Engineer: The target is the bacterial fluorescence recovery protein: MADLRWSHSEKEVARAAFDAALSRELAAIRKESVAMLERSATSVEVWQVHDFLSEKRDEVDRKYDYRYSVLISVFGRLLHEGWLNETDLTGISPEKLQLIQRSAAAWEKVDA

The starting binder is an antibody Fv: VH: QVQLVQSGAEVKKPGASVKVSCKASGYTFTKYYINWVRQAPGQGLEWMGLINPYSGNTNYAQKLQGRVTMTTDTSTSTAYMELRSLRSDDTAVYYCARSYLYRSFRYWGQGTLVTVSS VL: DIQMTQSPSSLSASVGDRVTITCKASQNIEYFLGWYQQKPGKAPKRLIYSASLRSSGVPSRFSGSGSGTEFTLTISNLQPEDFATYYCQQTDNPPWTFGQGTKLEIK

Computed backbone of the complex, before any changes:
């Protein structure tokens, strides 16, 4: 397996892409939370919004792992889930982009 | 493998109710929305609403408000759609479909034909 | 509500042709758009998600493009199994509206 290194410029692109994907996913979670609050009819249903946010926080914390050793897999998942677009990765080497695309294809097969 | 298996076809009279089931397997049921989409004969797809199985929260198409109820049973990984006060123009194939938040529908049930006739 | 307008509503083509279907959104939906294929008596099958990403098992002759308000599905080297009805769908804001559909028929 070839050593994967991230150049300074690639690290800048990677950080921006990671942050953009996170922002998009948090915006979607915010939209759902607002909708849940607007439809809650009982006090128990209000606490369901807390439970939803807690589960999403845990999921986001596990998914958004900014370690270069796993970043190909992270971006592959984010691309598959639609929080990331290939244009966000402009400036990443063709080799890394292909690995990210293969990772996305693998997520498509196992999407659970 | 992800599968959504729906209950069988139904024939109803105007004014009756119908409840269609959608049993999910092959994934964590509470992580994904279940959407309901219908298609009248020879017509396009019409989104009816969704339910978040984690919270039980629903979002219904405006034209169906007051007539539709979507529920889930997490112990059986099954979603339900009930449509009340049926009219002849409710005759359609009813589909369930899975989505993650605001993403497109990757997995669909096989459809359930509901015929409303006097 | 976000309206999705497909064009054309129907078209005829021959095996081997390249066809293009357009979908316009009534407001900016970024890239939150899917394309579906439906054959008679069958559930819709997702072809494209996030405007340009092919679902698993979808042949490379299907491609999606666009962002914002205008989107295109292109089918190259048309095959007999591609004669079906195609729908776009936005997933930016509820309700998750579909285009009215495009029926692709064999010439």
């Amino acid at each position: 397996m070839a050593d994967l290194r991230w150049s300074h410029s690639e690290k800048e692109v990677a950080r921006a892409a990671f942050d953009a994907a996170l922002s998009r996913e948090l915006a979607a979670i915010r939209k759902e939370s607002v909708a849940m609050l607007e439809r809650s009819a009982t006090s128990v249903e209000v606490w369901q919004v807390h439970d939803f946010l807690s589960e999403k926080r845990d999921e986001v914390d596990r998914k958004y792992d900014y370690r270069y050793s796993v970043l190909i897999s992270v971006f592959g998942r984010l691309l598959h889930e639609g929080w990331l677009n290939e244009t966000d990765l402009t400036g990443i080497s063709p080799e890394k982009l292909q690995l990210i695309q293969r990772s996305a294809a693998a997520w498509e097969k196992v999407d659970a | 493998q992800v599968q959504l298996v729906q209950s069988g076809a139904e024939v109803k009279k105007p004014g009756a109710s119908v409840k269609v089931s959608c049993k999910a397997s092959g994934y964590t049921f509470t992580k994904y929305y279940i959407n309901w989409v219908r298609q009248a004969p020879g017509q396009g797809l019409e989104w009816m609403g969704l339910i978040n199985p984690y919270s039980g929260n629903t979002n219904y198409a405006q034209k169906l408000q007051g007539r539709v109820t979507m529920t889930t049973d997490t112990s059986t990984s099954t979603a339900y759609m009930e449509l009340r006060s049926l009219r002849s123009d409710d005759t359609a194939v009813y589909y369930c479909a899975r989505s993650y938040l605001y993403r497109s529908f990757r997995y669909w049930g096989q459809g359930t034909l509901v015929t409303v006739s006097s | 509500d976000i309206q999705m307008t497909q064009s054309p509503s129907s078209l005829s083509a021959s095996v081997g042709d390249r066809v293009t279907i357009t979908c316009k959104a009534s407001q900016n939906i970024e890239y939150f758009l899917g394309w579906y294929q439906q054959k008679p008596g069958k559930a819709p099958k997702r072809l494209i998600y996030s405007a340009s990403l092919r679902s698993s098992g979808v042949p490379s002759r299907f491609s999606g493009s666009g962002s914002g308000t205008e989107f295109t599905l292109t089918i190259s080297n048309l095959q007999p199994e591609d004669f079906a009805t195609y729908y776009c769908q936005q997933t930016d804001n509820p309700p998750w509206t579909f285009g009215q559909g495009t029926k692709l028929e064999i010439k």

Where do they meet?

Analyst: Mostly on helices, around target residues 24–59, 79–86 and 108–112. Numbering is sequential along each chain, with no antibody scheme. The structures and binding effects, however plausible, are computed rather than measured.

Engineer: Take the starting design as the reference. Tell me whether the light-chain Tyr31Pro variant gains or loses affinity.

Analyst: It loses predicted affinity. This CDR-L1 tyrosine lies against target Arg24, Gly82 and Asn85, and hydrogen-bonds to Arg24 and the backbone of Gly82 and Trp83. Proline lacks that reach and hydroxyl, a likely cost, though the variant cannot be placed reliably.

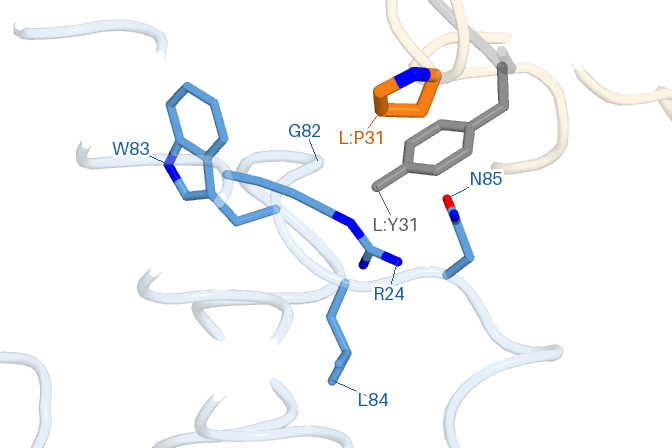
Light-chain Tyr31Pro near target Arg24, Gly82 and Asn85, with the old side chain gray, the new orange and target residues blue. Throughout, dashed lines are the polar contacts of just the one model drawn; the text counts only contacts that most of the models share.

Engineer: Would the binder bind better or worse after heavy-chain Asn57Thr + heavy-chain Tyr100Trp + light-chain Ser55Arg?

Analyst: Worse, by prediction. In the reference, heavy-chain Asn57 hydrogen-bonds to target Arg39, heavy-chain Tyr100 does so to target Glu25 and Glu59, and light-chain Ser55 grazes target Glu108. The new arrangement is uncertain, and no single swap can be blamed.

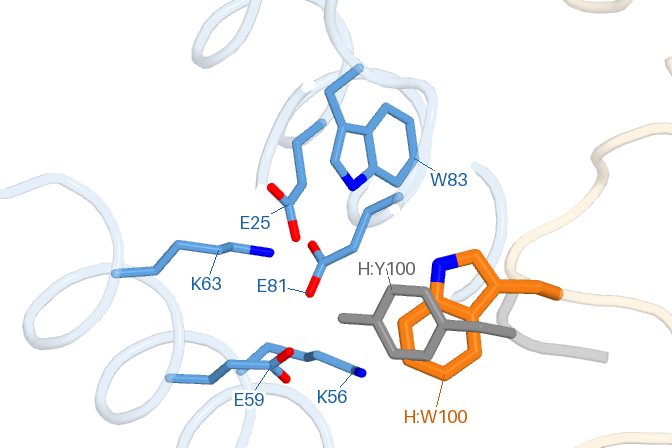
Heavy-chain Tyr100Trp near target Glu25, Glu59 and Trp83.

Engineer: How does heavy-chain Tyr100Lys + Leu101Met + Tyr102Gln alter recognition of the target?

Analyst: Predicted recognition is about unchanged, so the reference stays. In CDR-H3, position 100 gives up its bonds to target Glu25 and Glu59, 101 shifts from target Trp83 to Ala28, and 102 loses its packing against target Ala28 and Lys31. Heavy-chain Asn57 gains packing with target Arg39, but the contacts hardly explain the tie.

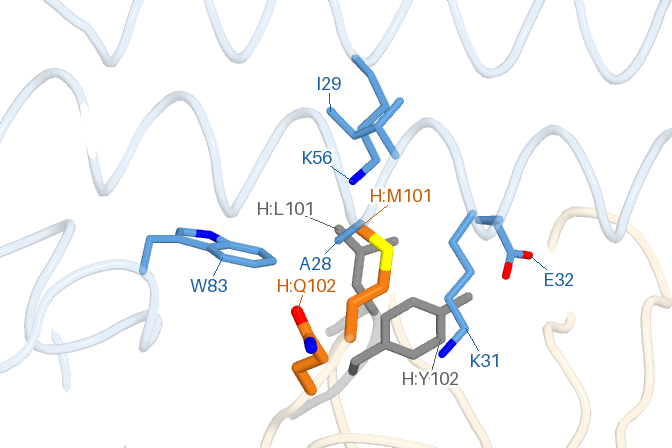
Heavy-chain Leu101Met + Tyr102Gln near target Ala28, Lys31 and Trp83.

Engineer: Does light-chain Tyr49Trp make this binder stickier?

Analyst: No, it is modelled as less sticky. This framework tyrosine rests against target His80 and hydrogen-bonds to it. The bulkier tryptophan may not fit there, though its position is unresolved.

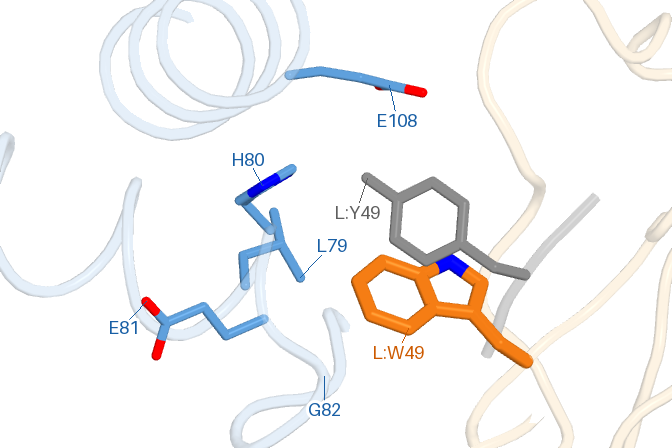
Light-chain Tyr49Trp near target His80 and Glu108.

Engineer: Tell me whether light-chain Tyr31Arg gains or loses affinity.

Analyst: It loses computed affinity, and no dependable complex emerges. Arginine would bring positive charge close to target Arg24. Since proline also does worse, the simpler inference is that this spot favors tyrosine's ring and hydroxyl.

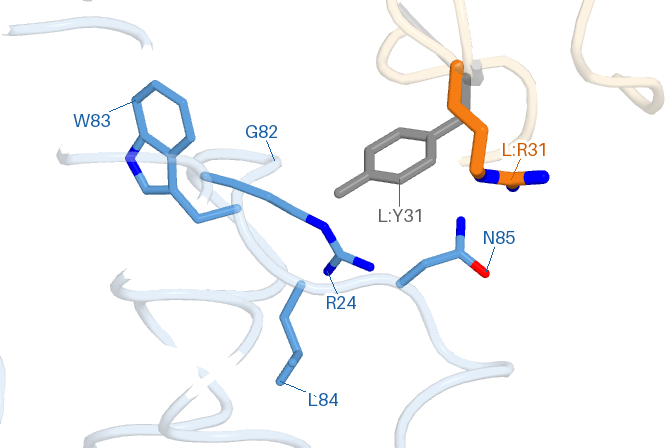
Light-chain Tyr31Arg, overlaid on the reference pose, near target Arg24 and Gly82.

Engineer: Would binding be better or worse after light-chain Ser56Tyr?

Analyst: Far better, by prediction, and this becomes the reference. The CDR-L2 residue keeps its backbone hydrogen bond and packing with target Glu108, and now reaches target Lys109 too. The ring probably covers the carbon stretches of those charged side chains. A few contacts lapse elsewhere, including the bond from heavy-chain Tyr100 to target Glu59.

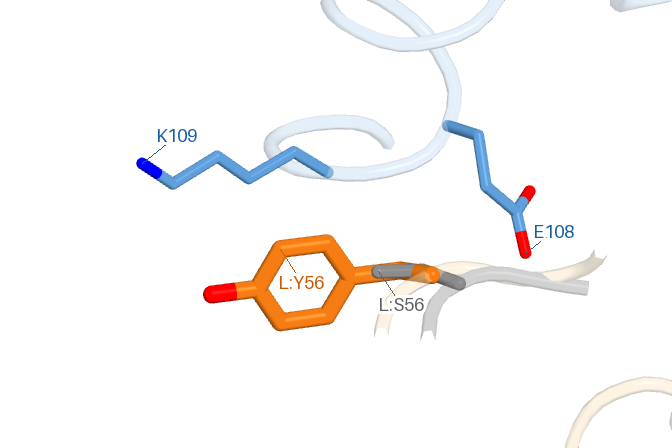
Light-chain Ser56Tyr near target Glu108 and Lys109.

Engineer: How does heavy-chain Tyr32Ser alter recognition?

Analyst: Modelled recognition worsens. This CDR-H1 tyrosine hydrogen-bonds to the backbone of Ala112, the target's last residue. Serine makes no lasting contact, presumably because it is too short. Heavy-chain Tyr102 also trades target Lys31 and Glu32 for Ala28 and Trp83.

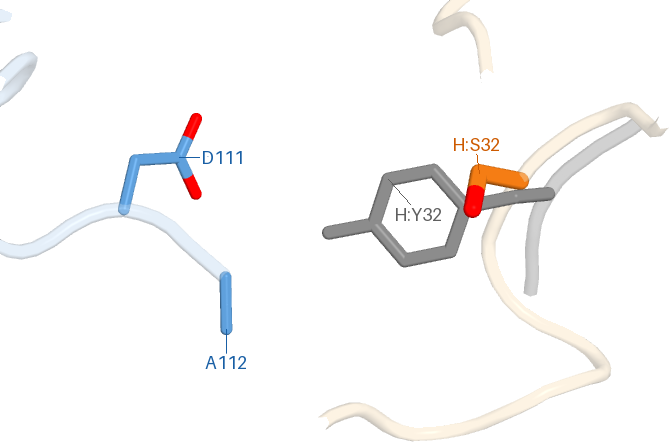
Heavy-chain Tyr32Ser near target Asp111 and Ala112.

Engineer: Does heavy-chain Asn57Val make the binder stickier?

Analyst: Yes, it is predicted to be stickier, and the swap joins the reference. In CDR-H2, asparagine hydrogen-bonds to target Arg39 and the Ala35 backbone. Valine instead nestles against target Ala35, Met36 and Arg39. That patch offers much nonpolar surface, which seems to reward a hydrophobic partner over polar bonds.

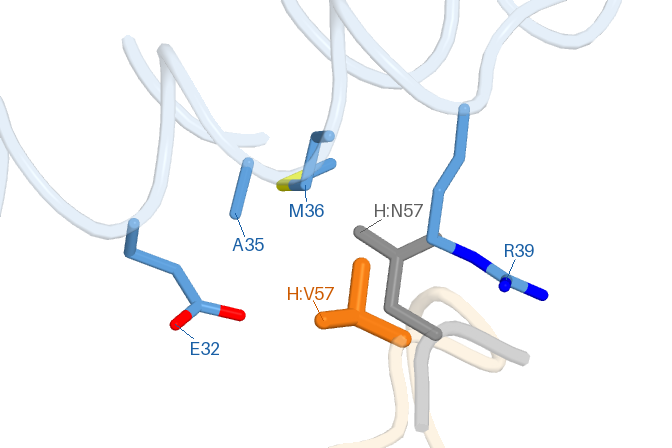
Heavy-chain Asn57Val near target Ala35, Met36 and Arg39.

Engineer: Tell me whether heavy-chain Arg103Asn + heavy-chain Arg106Lys + light-chain Leu53Met gains or loses affinity.

Analyst: It loses predicted affinity. Heavy-chain 103 exchanges packing against target Glu81 for a bond to its backbone. Heavy-chain 106 keeps its salt bridge to target Glu108, but loses packing there and a bond to the target's Asp111 backbone. Light-chain 53 stays on target Leu79 and adds Glu86. Which change costs most is unclear.

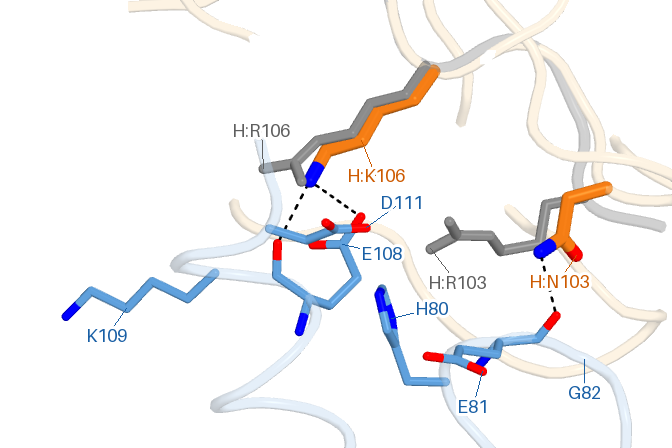
Heavy-chain Arg103Asn + Arg106Lys near target Glu81, Glu108 and Asp111.

Engineer: Would the binder bind better or worse after heavy-chain Leu101Gly + Arg103Asn + Arg106Lys?

Analyst: Better, as computed, and all three enter the reference. Glycine gives up most of leucine's contact with target Trp83. Asparagine hydrogen-bonds to the backbone of both target His80 and Glu81, while lysine retains the salt bridge and packing with target Glu108. Heavy-chain Arg98 also gains a salt bridge to target Asp111.

The previous variant shares two of these swaps, so context matters. Glycine may let CDR-H3 settle differently, or the light-chain methionine may be a liability; neither is tested alone.

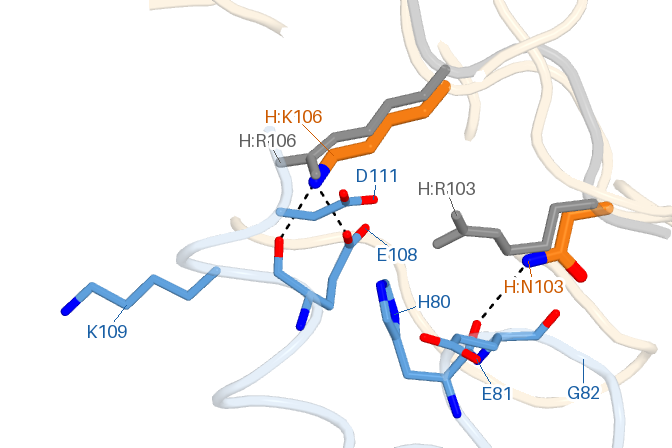
Heavy-chain Arg103Asn + Arg106Lys near target His80, Glu81 and Glu108.

Engineer: How does heavy-chain Val57Asp alter recognition?

Analyst: Predicted recognition worsens sharply. Valine sits against target Ala35 and Met36, whereas aspartate only brushes target Ala35 and Arg39. Despite that nearby positive charge, the patch appears to prefer a nonpolar group, consistent with valine beating asparagine.

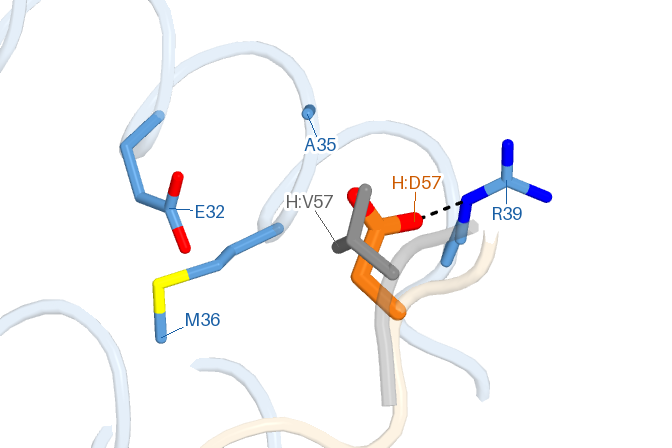
Heavy-chain Val57Asp near target Ala35, Met36 and Arg39.

Engineer: Does heavy-chain Asn103Arg + heavy-chain Lys106Pro + light-chain Tyr31Phe make the binder stickier?

Analyst: No, it is expected to be far less sticky. Arginine leans on target Glu81 and Gly82 without asparagine's backbone bonds. Proline loses the hold on target Glu108. Phenylalanine still lies against target Arg24 and Asn85, but has no hydroxyl for the Gly82 backbone. Each swap removes polar links, so their shares cannot be separated.

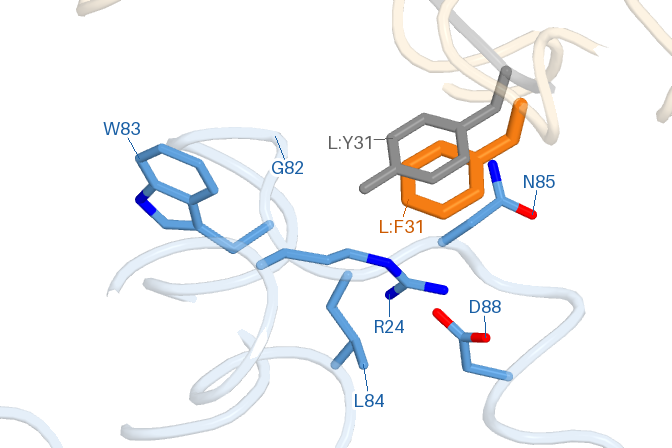
Light-chain Tyr31Phe near target Arg24, Gly82 and Asn85.

Engineer: Tell me whether heavy-chain Gly56Tyr gains or loses affinity.

Analyst: Neither; predicted affinity is about the same, and the reference keeps glycine. This CDR-H2 position goes from skimming target Arg39 to packing against it and bonding through its own backbone. However, heavy-chain Tyr33 loses its bond to target Glu32, and heavy-chain Tyr54 its packing with target Met36 and Gln48. Gains and losses may cancel.

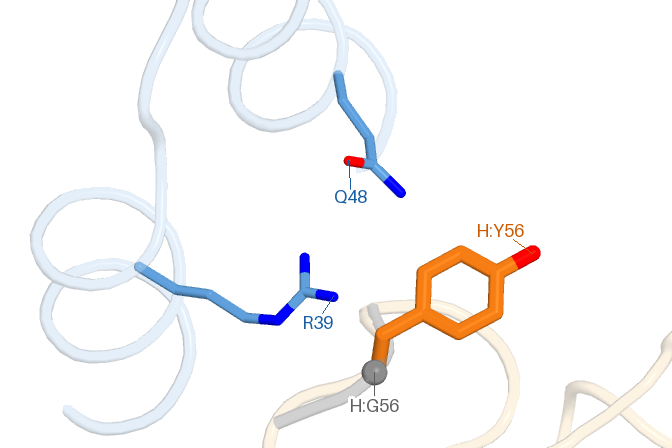
Heavy-chain Gly56Tyr near target Arg39 and Gln48.

Engineer: Would binding be better or worse after light-chain Tyr49Ser?

Analyst: Far worse, by prediction. The reference tyrosine bonds to target His80 and lies against both His80 and Glu108. Serine keeps a hydroxyl but probably cannot span the gap; its actual placement is uncertain.

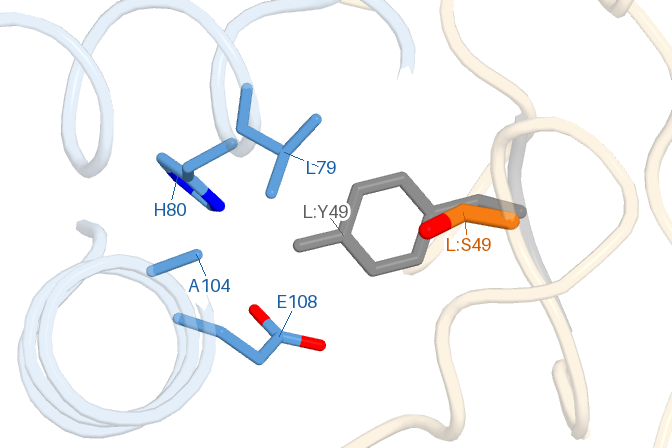
Light-chain Tyr49Ser, overlaid on the reference pose, near target His80 and Glu108.

Engineer: How does heavy-chain Tyr102Val alter recognition?

Analyst: Computed recognition worsens. Valine keeps tyrosine's contact with target Trp83 and adds Gly82, so its own contacts do not explain the drop. Heavy-chain Tyr100 comes off target Trp83, which suggests an indirect cost within CDR-H3.

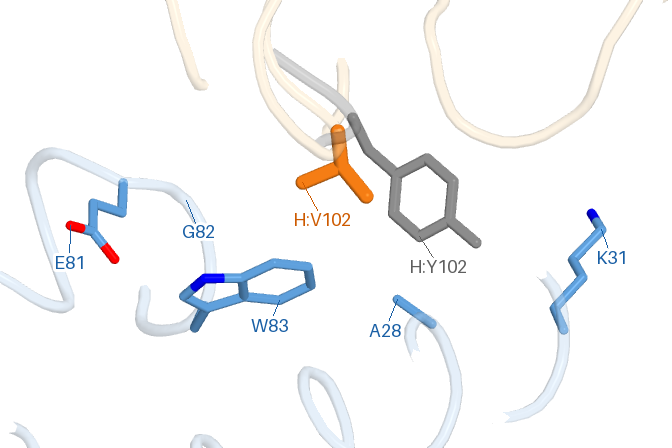
Heavy-chain Tyr102Val near target Gly82 and Trp83.

Engineer: Does light-chain Tyr49Asn make the binder stickier?

Analyst: No, it is predicted to be much less sticky, with no trustworthy bound geometry. A small amide is unlikely to replace the ring against target His80 and Glu108. With tryptophan and serine also worse, tyrosine's particular shape and reach seem to matter.

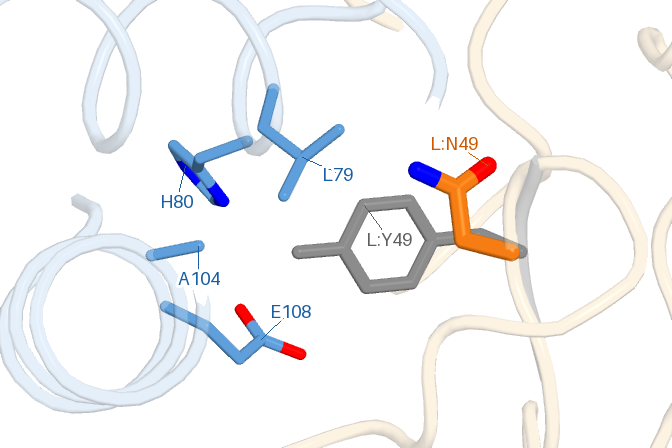
Light-chain Tyr49Asn, overlaid on the reference pose, near target His80 and Glu108.

Engineer: Tell me whether heavy-chain Lys106Asn gains or loses affinity.

Analyst: It loses a great deal of predicted affinity. Lysine holds target Glu108 through a salt bridge, packing and a bond to its backbone. The shorter, neutral asparagine merely grazes target Asp111. This lone swap suggests that length and positive charge matter here, which fits the proline-containing variant too.

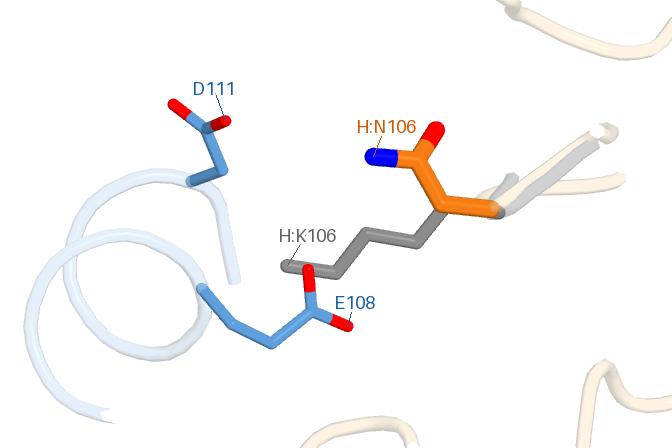
Heavy-chain Lys106Asn near target Glu108 and Asp111.

Engineer: Would the binder bind better or worse after light-chain Ser50Pro?

Analyst: Much worse, as modelled. This CDR-L2 serine hydrogen-bonds through its backbone to target Asn85. Proline has no amide hydrogen and restricts backbone shape, so it may break that bond or distort the loop. There is no reliable structure to settle which.

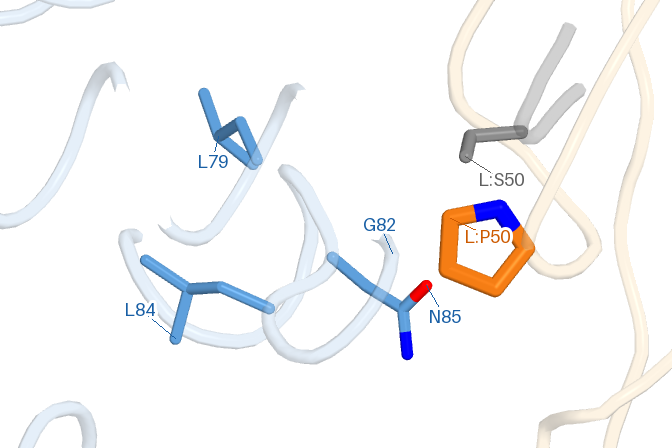
Light-chain Ser50Pro near target Leu79 and Asn85.

Engineer: Which design comes out best overall?

Analyst: The one carrying light-chain Ser56Tyr with heavy-chain Asn57Val + Leu101Gly + Arg103Asn + Arg106Lys. It is predicted to bind far better than the start, and its interface is modelled with confidence.

Its sequence is: VH: QVQLVQSGAEVKKPGASVKVSCKASGYTFTKYYINWVRQAPGQGLEWMGLINPYSGVTNYAQKLQGRVTMTTDTSTSTAYMELRSLRSDDTAVYYCARSYGYNSFKYWGQGTLVTVSS VL: DIQMTQSPSSLSASVGDRVTITCKASQNIEYFLGWYQQKPGKAPKRLIYSASLRSYGVPSRFSGSGSGTEFTLTISNLQPEDFATYYCQQTDNPPWTFGQGTKLEIK

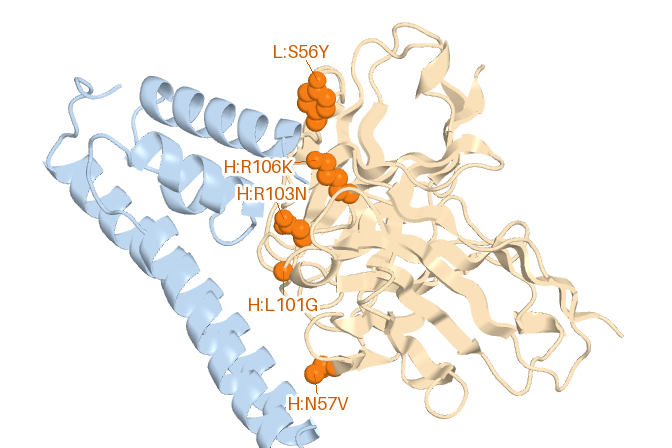
The whole final complex, with the target pale blue, the binder pale orange and side chains that differ from the start as orange spheres.

Engineer: What does this target want from a binder?

Analyst: At the target's C-terminal end, the predictions favor a long, positive side chain at heavy-chain 106 for target Glu108, which also pairs with light-chain Arg46. They favor tyrosine at light-chain 56 to cover target Glu108 and Lys109, and at heavy-chain 32 to reach target Ala112.

Around target residues 79–86, they favor tyrosines at light-chain 31 and 49, each offering packing and a hydrogen bond. Near target Trp83, tyrosine beats valine at heavy-chain 102, while heavy-chain Gly101 and Asn103 are supported only as a set with Lys106. Against target Ala35 and Met36, the preference is a small hydrophobic residue at heavy-chain 57.

They disfavor aspartate on that patch, proline at light-chain 31 or 50, shrinking the anchoring tyrosines, enlarging light-chain 49, and removing the charge at heavy-chain 106.